Designing an antibody against glutathione S-transferase P

The binder, an antibody Fv, covers a patch of helices and connecting loops on the C-terminal domain of human glutathione S-transferase P, where prolines and other nonpolar residues lie among charged ones.

Target sequence: DQQEAALVDMVNDGVEDLRCKYISLIYTNYEAGKDDYVKALPGQLKPFETLLSQNQGGKTFIVGDQISFADYNLLDLLLIHEVLAPGCLDAFPLLSAYVGRLSARPKLKAFLASPEYVNLPI

Starting antibody: VH: EVTLKESGPALVKPTQTLTLTCTFSGFSLSTVLVAVGWIRQPPGKALEWLANIYWNDGKNYNPSLKNRLTISKDTSKNQVVLTMTNMDPVDTATYYCARRERMPFDVWGQGTMVTVSS VL: DIQMTQSPSSLSASVGDRVTITCLASEDIYDDLAWYQQKPGKAPKLLIYAADNLQSGVPSRFSGSGSGTDYTLTISSLQPEDFATYYCQQSFFPPPTFGGGTKVEIK

This is the structural model for those sequences.
Amino acid sequence: DQQEAALVDMVNDGVEDLRCKYISLIYTNYEAGKDDYVKALPGQLKPFETLLSQNQGGKTFIVGDQISFADYNLLDLLLIHEVLAPGCLDAFPLLSAYVGRLSARPKLKAFLASPEYVNLPI
Amino acid sequence: EVTLKESGPALVKPTQTLTLTCTFSGFSLSTVLVAVGWIRQPPGKALEWLANIYWNDGKNYNPSLKNRLTISKDTSKNQVVLTMTNMDPVDTATYYCARRERMPFDVWGQGTMVTVSS
Amino acid sequence: DIQMTQSPSSLSASVGDRVTITCLASEDIYDDLAWYQQKPGKAPKLLIYAADNLQSGVPSRFSGSGSGTDYTLTISSLQPEDFATYYCQQSFFPPPTFGGGTKVEIK
């Protein structure tokens, strides 16, 4: 519905905001900026934990009761940050369960190879 | 049932390298977000975290010890190995391995006492 | 590194007493606070995670509370098997760090 579509857009905007900061760190300021970025990362991830808690107690998807583009976008964001800062999801039980749940889905690999995913703005 | 067990020498001489193996069962270190960590406790002292290794081969080390520590895994053998160089009597402690899955260390091994002395 | 200050370092109490142990973090750790119980010669046992979540199989007399920098473990009615050392741990900021411990002794 209209409210779910607006939430999906908001989640995607939030994901993109953090992804832009990540890209900026990686390509322009990695050595000098990594420690500060990692220290700030929990505060940047907390809004996503909160959003999960507000949708069926975080037991389904980021928005609504069906998987959407926003889930794949958020999952990718979370996984690249686990590479940058191993254990960064330790403090977020809902995000951790969410990543585990979505990563176990058989269709994830096909989606990650799809034109829809490859063409996502970074 | 999830179990972990530490193995290695009970006695190490100063300057030698300690190698400890954690053998576990009941879970896989290939599972997303799973980690195994090492924690030590000198006799009568508080716990001190040493290192974690994650499913994606990510590694974190205690900064005060990072030049002395190496952690690795063999997922096919359900093993994690910790190596600590240049042992000193102050490193005498019980060494634990423990699992982390979505929460702090929820399952611990029984620990192995390592004494460093001449 | 985040400093975790536990108080008291030890306390004496009787069976049936309400026991409160505090843990102070040097900066906000956003509820990523765990409590462990350790008996002599044994590995630590997880009691509480994420500040106030009781681990499966842990008696309900144990509870956690707090936020920000100030956290508390409460044992509502101390039992003979609760005489042990208790540790807090934060994992929000690397490296994970433990408090110095609180030894709970029989009075």

All structures and outcomes here are computed rather than measured. Numbering is sequential along each chain. Antibody residues are marked heavy or light, and all others belong to the target. Each mutant is made from the incumbent, the best design so far.

1. Problem: Heavy Gly58 grazes Pro86, heavy Arg102 lies against Ser96 and Ala97, and light Pro94 has no steady contact. What follows from heavy G58P/R102F with light P94V? Solution: Computed binding drops sharply, so the starting design stays. No reliable pose emerges to explain why.

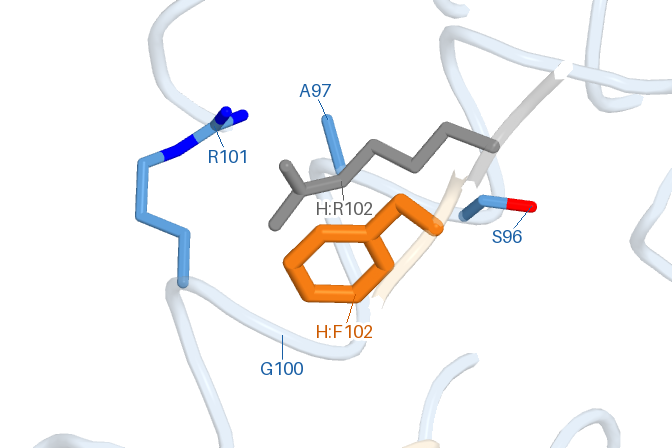
Heavy R102F near Ser96 and Ala97, with the old side chain gray, the new one orange and target residues blue. Only one of the repeated predictions is pictured each time, with dashes for its possible hydrogen bonds; the text follows the consensus of the predictions, so the two can differ.

2. Problem: Heavy Asn60 hydrogen-bonds to the Pro86 backbone, and heavy Arg100 pairs with Asp90. Light Phe92 touches Pro42, Ala91 and target Phe92, while light Phe93 meets Lys39. How does heavy N60R/R100K with light F92M/F93Y fare? Solution: Predicted binding is about level, and nothing is kept. Heavy Lys100 preserves the salt bridge, suggesting that either positive side chain serves, while heavy Arg60 touches Pro86 without the hydrogen bond.

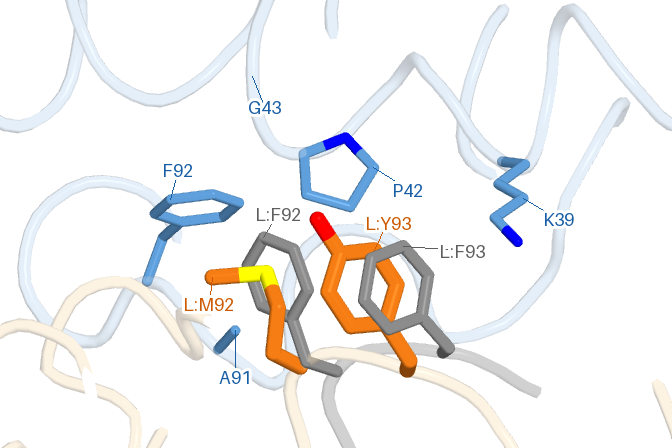
Light F92M/F93Y beside Lys39, Pro42 and Ala91.

3. Problem: Heavy Val32 rests on Ser103 and light Asp32 on Ala91. Heavy Asn56 brushes Glu82 and Val83, and light Tyr30 brushes Lys46. What about heavy V32T/N56Y with light Y30E/D32F? Solution: The mutant badly underperforms in silico and is dropped. Its placement is too uncertain to blame any one edit.

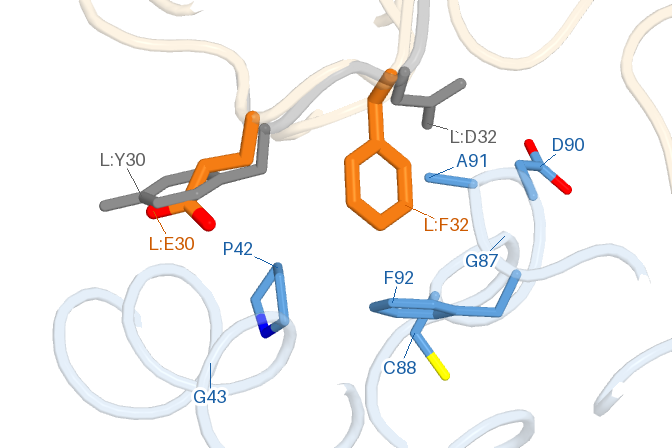
Light Y30E/D32F near Pro42 and Ala91, with the old binder overlaid on the new pose.

4. Problem: In CDR-H3, heavy Arg100 pairs with Asp90 and heavy Met103 has no steady partner. In CDR-L1, light Asp32 touches Ala91. What does heavy R100K/M103H with light D32F do? Solution: It is predicted to improve binding and becomes the incumbent. The salt bridge persists, and light Phe32 covers Ala91, target Phe92 and Pro93. A ring probably suits this nonpolar patch better than a carboxylate, though the edits are not separated.

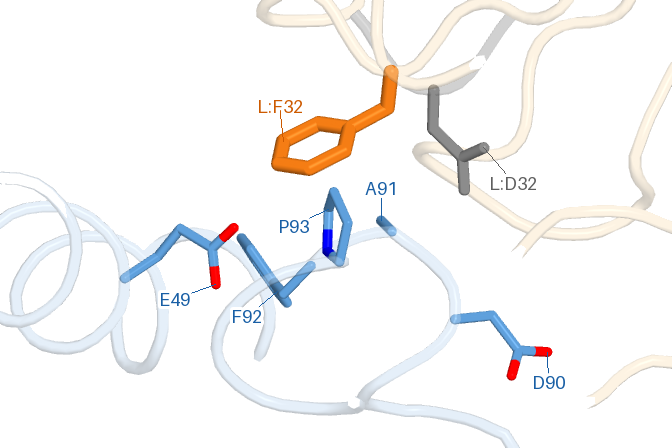
Light D32F beside target Ala91, Phe92 and Pro93.

5. Problem: Heavy Arg102 now leans on Ala97, while light Gln55 in CDR-L2 has no lasting contact. What is the effect of heavy R102G with light Q55E? Solution: The predicted effect is slightly positive, and both edits carry forward. The backbone of heavy Gly102 hydrogen-bonds to Ser96, perhaps because losing the side chain lets the loop approach the helix.

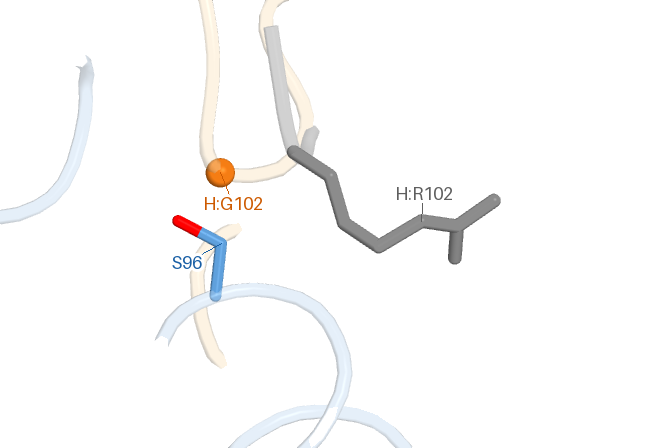
Heavy R102G near Ser96, with the old binder overlaid on the new pose.

6. Problem: Heavy His103 grazes Asp90, and light Phe32 spans Pro42, Cys88, Asp90, Ala91 and target Phe92. How does heavy H103M with light F32N compare? Solution: Computed binding hardly moves, and the incumbent stays. The pose shifts: light Asn32 hydrogen-bonds to the Ala91 backbone, heavy Tyr54 bonds to Asp90, and heavy Met103 meets Pro93. These gains may offset the lost ring packing and a lost salt bridge from light Glu27 to Lys39.

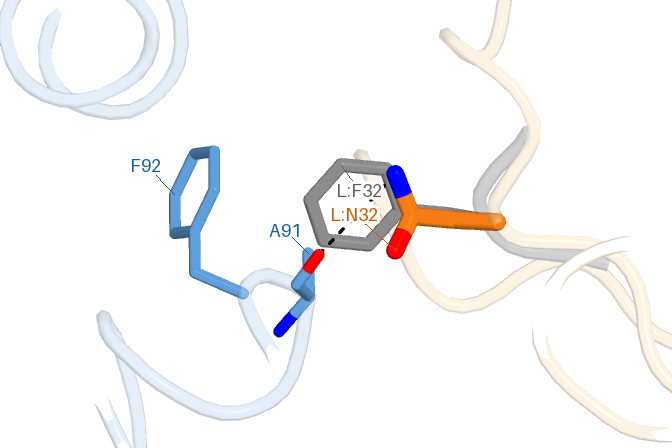
Light F32N near target Ala91 and Phe92, with the old binder overlaid on the new pose.

7. Problem: Heavy Asn60 skims Pro86, heavy Gly102 bonds to Ser96, and light Phe93 lies along Asp35, Val38 and Lys39. What comes of heavy N60R/G102S with light F93Y? Solution: The modelled interaction gets much weaker, and the edits are discarded. The Ser96 bond survives, and light Tyr93 trades its packing for a hydrogen bond to Asp35. Heavy Arg60 bonds to the Leu84 backbone but approaches Lys34, so charge repulsion and lost packing may both contribute.

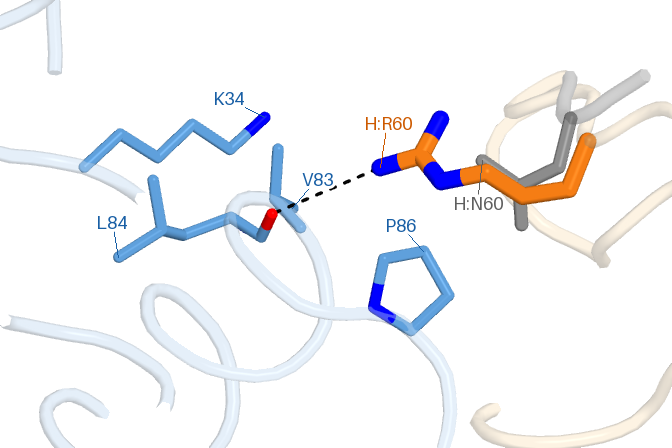
Heavy N60R among Lys34, Leu84 and Pro86.

8. Problem: Heavy Gly102 and light Phe93 have those same contacts, and light Phe92 in CDR-L3 rests on Lys39 and Pro42. What happens with heavy G102S and light F92M/F93Y? Solution: The set is predicted to impair binding greatly and is not kept. Without a dependable pose, the cause remains open.

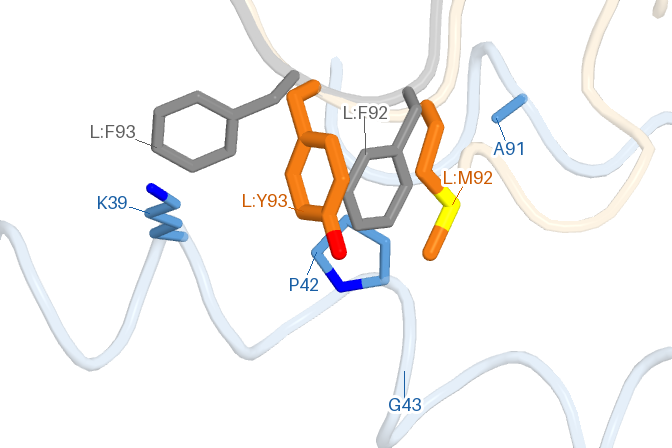
Light F92M/F93Y near Lys39 and Pro42, with the old binder overlaid on the new pose.

9. Problem: Heavy His103 grazes Asp90, heavy Pro104 has no steady partner, light Phe32 fills the patch around Ala91, and light Ala50 touches Ala91 and Pro93. Where does heavy H103N/P104Y with light F32Y/A50Y lead? Solution: Computed binding goes far down, leaving the incumbent in place. Crowding by the tyrosines is conceivable, but there is no trustworthy structure to show it.

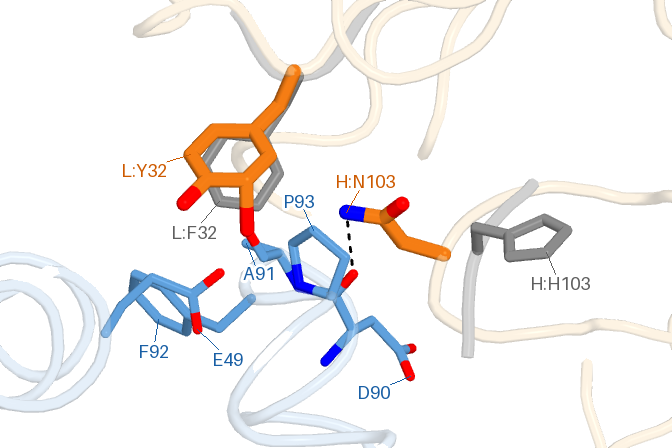
Light F32Y and heavy H103N near Asp90 and Pro93, with the old binder overlaid on the new pose.

10. Problem: In CDR-H2, heavy Trp55 only just reaches Leu79 and Glu82, and heavy Asn60 skims Pro86. How does heavy W55Y/N60R perform? Solution: The predicted effect is strongly negative, and the pair is dropped. The pose is too uncertain to interpret.

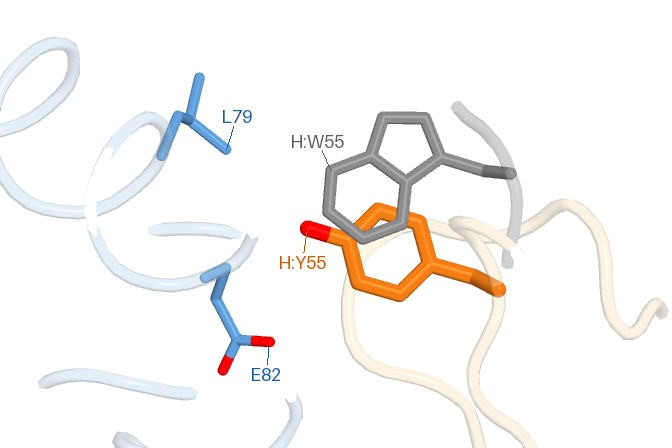
Heavy W55Y beside Leu79 and Glu82.

11. Problem: Heavy Gly58 and light Pro95 lack steady contacts, heavy Asn60 skims Pro86, and light Phe93 covers Asp35, Val38 and Lys39. What does heavy G58A/N60R with light F93Y/P95G bring? Solution: The modelled interaction gets much stronger, making this the incumbent. Heavy Ala58 and heavy Arg60 both press on Pro86, the arginine also bonding to its backbone. Light Tyr93 hydrogen-bonds to Asp35 and retains the ring's packing. Since heavy N60R and light F93Y appeared earlier without benefit, the neighboring edits may help position them.

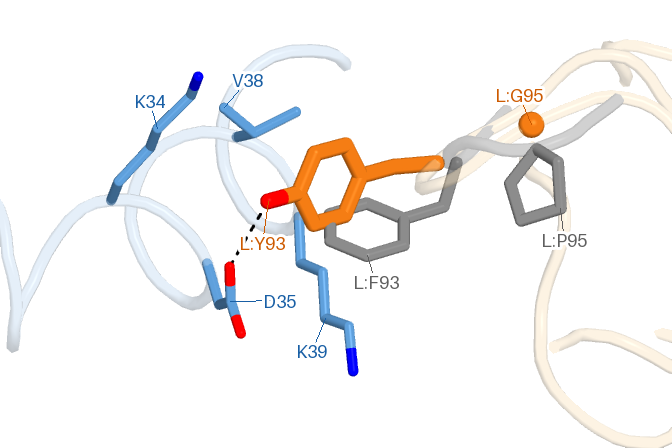
Light F93Y/P95G near Asp35, Val38 and Lys39.

12. Problem: Heavy Trp55 touches Glu82, heavy Gly102 bonds to Ser96, light Phe32 covers the Ala91 patch, and light Phe92 meets Lys39 and Pro42. What of heavy W55Y/G102S with light F32N/F92Y? Solution: It underperforms in silico by a wide margin and is set aside. Light Asn32 and light Tyr92 bond to the backbones of Ala91 and Lys39, respectively. That apparently cannot repay thinner packing and the loss of a hydrogen bond from light Ser91 to Asp90.

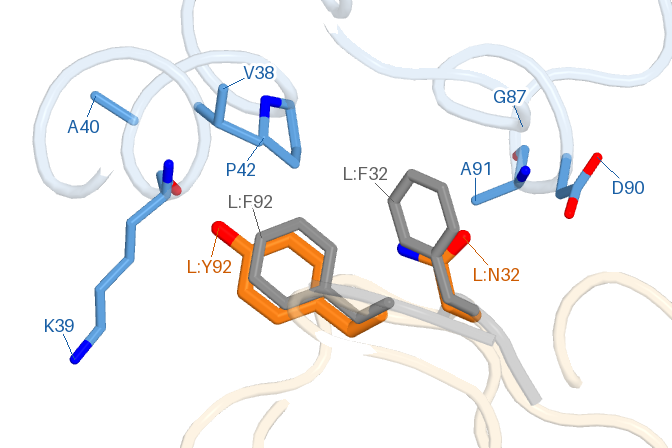
Light F32N/F92Y among Lys39, Pro42 and Ala91.

13. Problem: Heavy Pro104 in CDR-H3 makes no lasting contact with the target. Does heavy P104G matter? Solution: Computed binding goes up slightly, and the edit is kept. The glycine makes no steady contact either, so contacts do not explain the gain; extra loop freedom is one possibility.

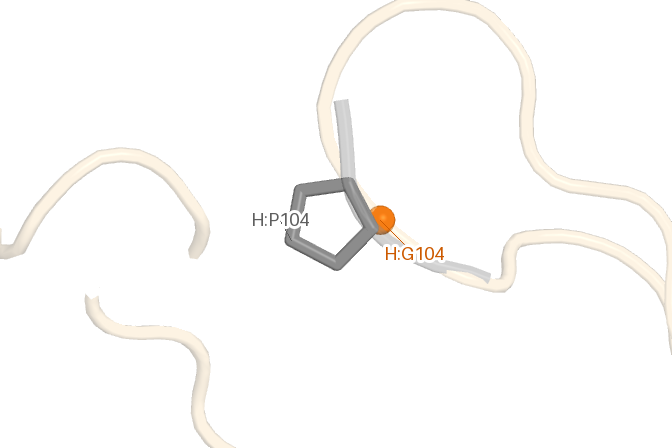
Heavy P104G, with no target residue close enough to draw.

14. Problem: Heavy Trp55 lies against Glu82. What does heavy W55Y do alone? Solution: Predicted binding is essentially unchanged, so tryptophan stays. The smaller ring only brushes Leu79 and Glu82, while heavy His103 gains contact with Pro93 and Ser96. The tryptophan's packing therefore seems dispensable here.

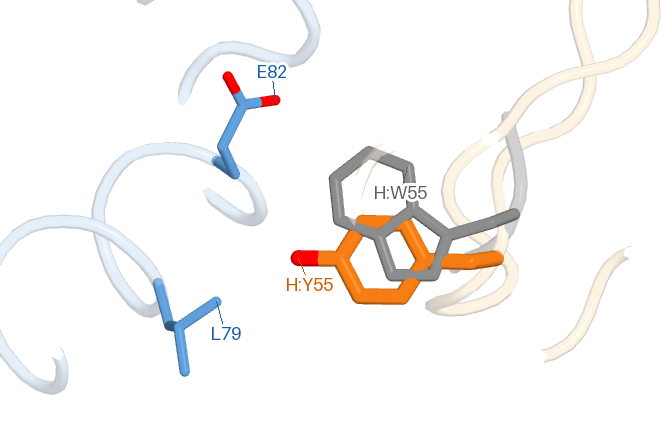
Heavy W55Y next to Leu79 and Glu82.

15. Problem: Heavy Leu33 in CDR-H1 nestles among Glu82, Leu89, Ser96 and Val99. Heavy Trp55 touches Glu82, heavy His103 touches Asp90, and light Asp31 grazes Ala91. How does heavy L33S/W55K/H103R with light D31V fare? Solution: The modelled interaction weakens greatly, and the incumbent stands. Heavy Ser33 scarcely reaches Glu82, and neither new positive charge forms a salt bridge. Losing the leucine's nonpolar packing is a plausible contributor.

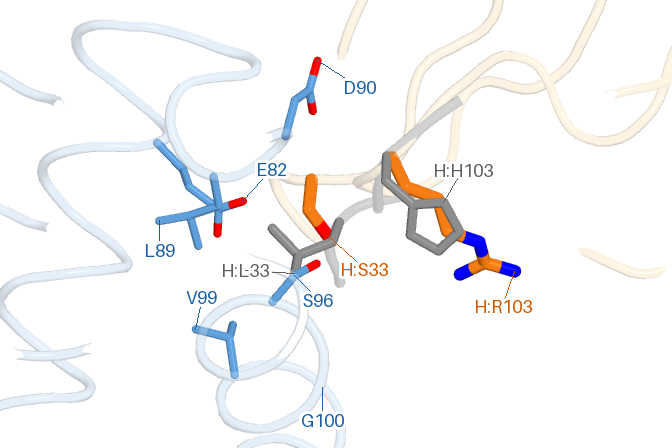
Heavy L33S/H103R near Glu82, Leu89, Asp90 and Val99.

16. Problem: Light Ser91 hydrogen-bonds to Asp90, while light Tyr93 bonds to Asp35 and lies along Val38 and Lys39. What results from light S91N/Y93R? Solution: The pair is predicted to impair binding and is rejected. Light Asn91 keeps the Asp90 bond, but light Arg93 loses Asp35 and sits near Lys39, whose salt bridge to light Glu27 disappears. Repulsion between like charges probably contributes.

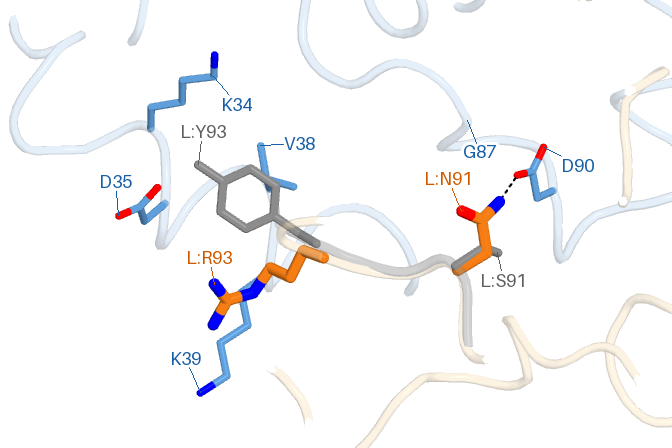
Light S91N/Y93R near Asp35, Lys39 and Asp90.

17. Problem: Heavy Trp55 rests on Glu82, and heavy Gly102 now only skims Leu89, Asp90 and Ser96. How does heavy W55Y/G102S compare? Solution: The predicted effect is about neutral, and neither edit is adopted. Heavy Ser102 makes the same faint contacts, suggesting that serine alone does not account for the earlier setbacks.

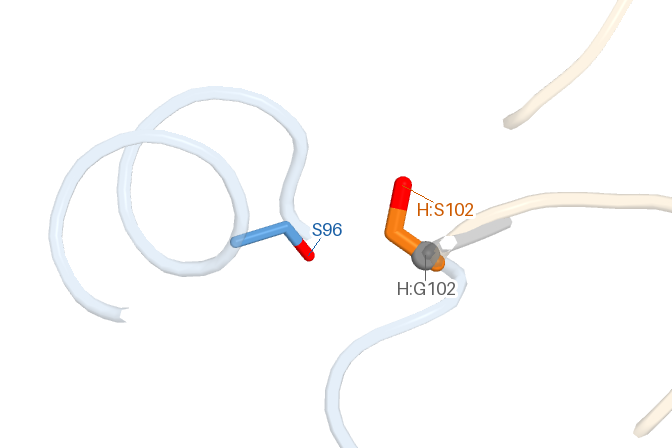
Heavy G102S beside Ser96.

18. Problem: Heavy Leu33 sits among Glu82, Leu89, Ser96 and Val99, and heavy Asn56 brushes Glu82 and Val83. What does heavy L33E/N56Y do? Solution: It slightly underperforms in silico and is not kept. Heavy Glu33 hydrogen-bonds to Ser96 and touches Val99 but brings negative charge near Glu82. Heavy Tyr56 lies against Glu82 and Val83 and bonds to the Glu82 backbone, possibly softening that cost.

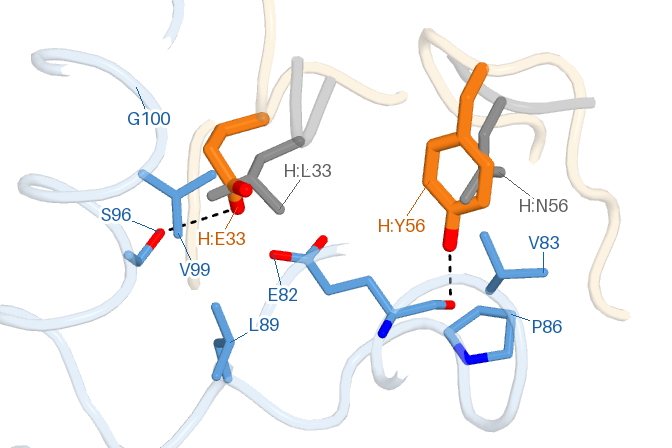
Heavy L33E/N56Y among Glu82, Val83, Ser96 and Val99.

The best design is mutant 13, predicted to bind far better than the start. It carries heavy G58A/N60R/R100K/R102G/M103H/P104G and light D32F/Q55E/F93Y/P95G.

Final antibody: VH: EVTLKESGPALVKPTQTLTLTCTFSGFSLSTVLVAVGWIRQPPGKALEWLANIYWNDAKRYNPSLKNRLTISKDTSKNQVVLTMTNMDPVDTATYYCARKEGHGFDVWGQGTMVTVSS VL: DIQMTQSPSSLSASVGDRVTITCLASEDIYDFLAWYQQKPGKAPKLLIYAADNLESGVPSRFSGSGSGTDYTLTISSLQPEDFATYYCQQSFYPGPTFGGGTKVEIK

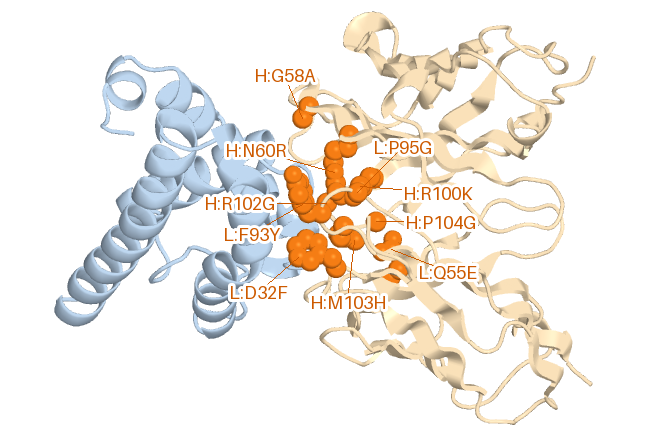
The final complex, with the target pale blue, the binder pale orange and side chains that differ from the start as orange spheres.

The predictions favor nonpolar packing around a few polar anchors. On the heavy chain, that means leucine at 33 against Leu89 and Val99, a positive side chain at 100 for Asp90, and alanine at 58 with arginine at 60 on Pro86. A small residue at heavy 102 and glycine at heavy 104 are mildly favored, while heavy 55 accepts tryptophan or tyrosine.

On the light chain, they favor phenylalanine at 32 over the Ala91 patch, glutamate at 27 for Lys39, a hydrogen-bond donor at 91 for Asp90, and rings at 92 and 93 along the helix from Asp35 to Pro42. Light Tyr93 and heavy Arg60 bring a predicted gain only in the company of heavy Ala58 and light Gly95. The computed results argue against shrinking heavy Leu33, adding positive charge beside Lys34 or Lys39, and placing negative charge beside Glu82.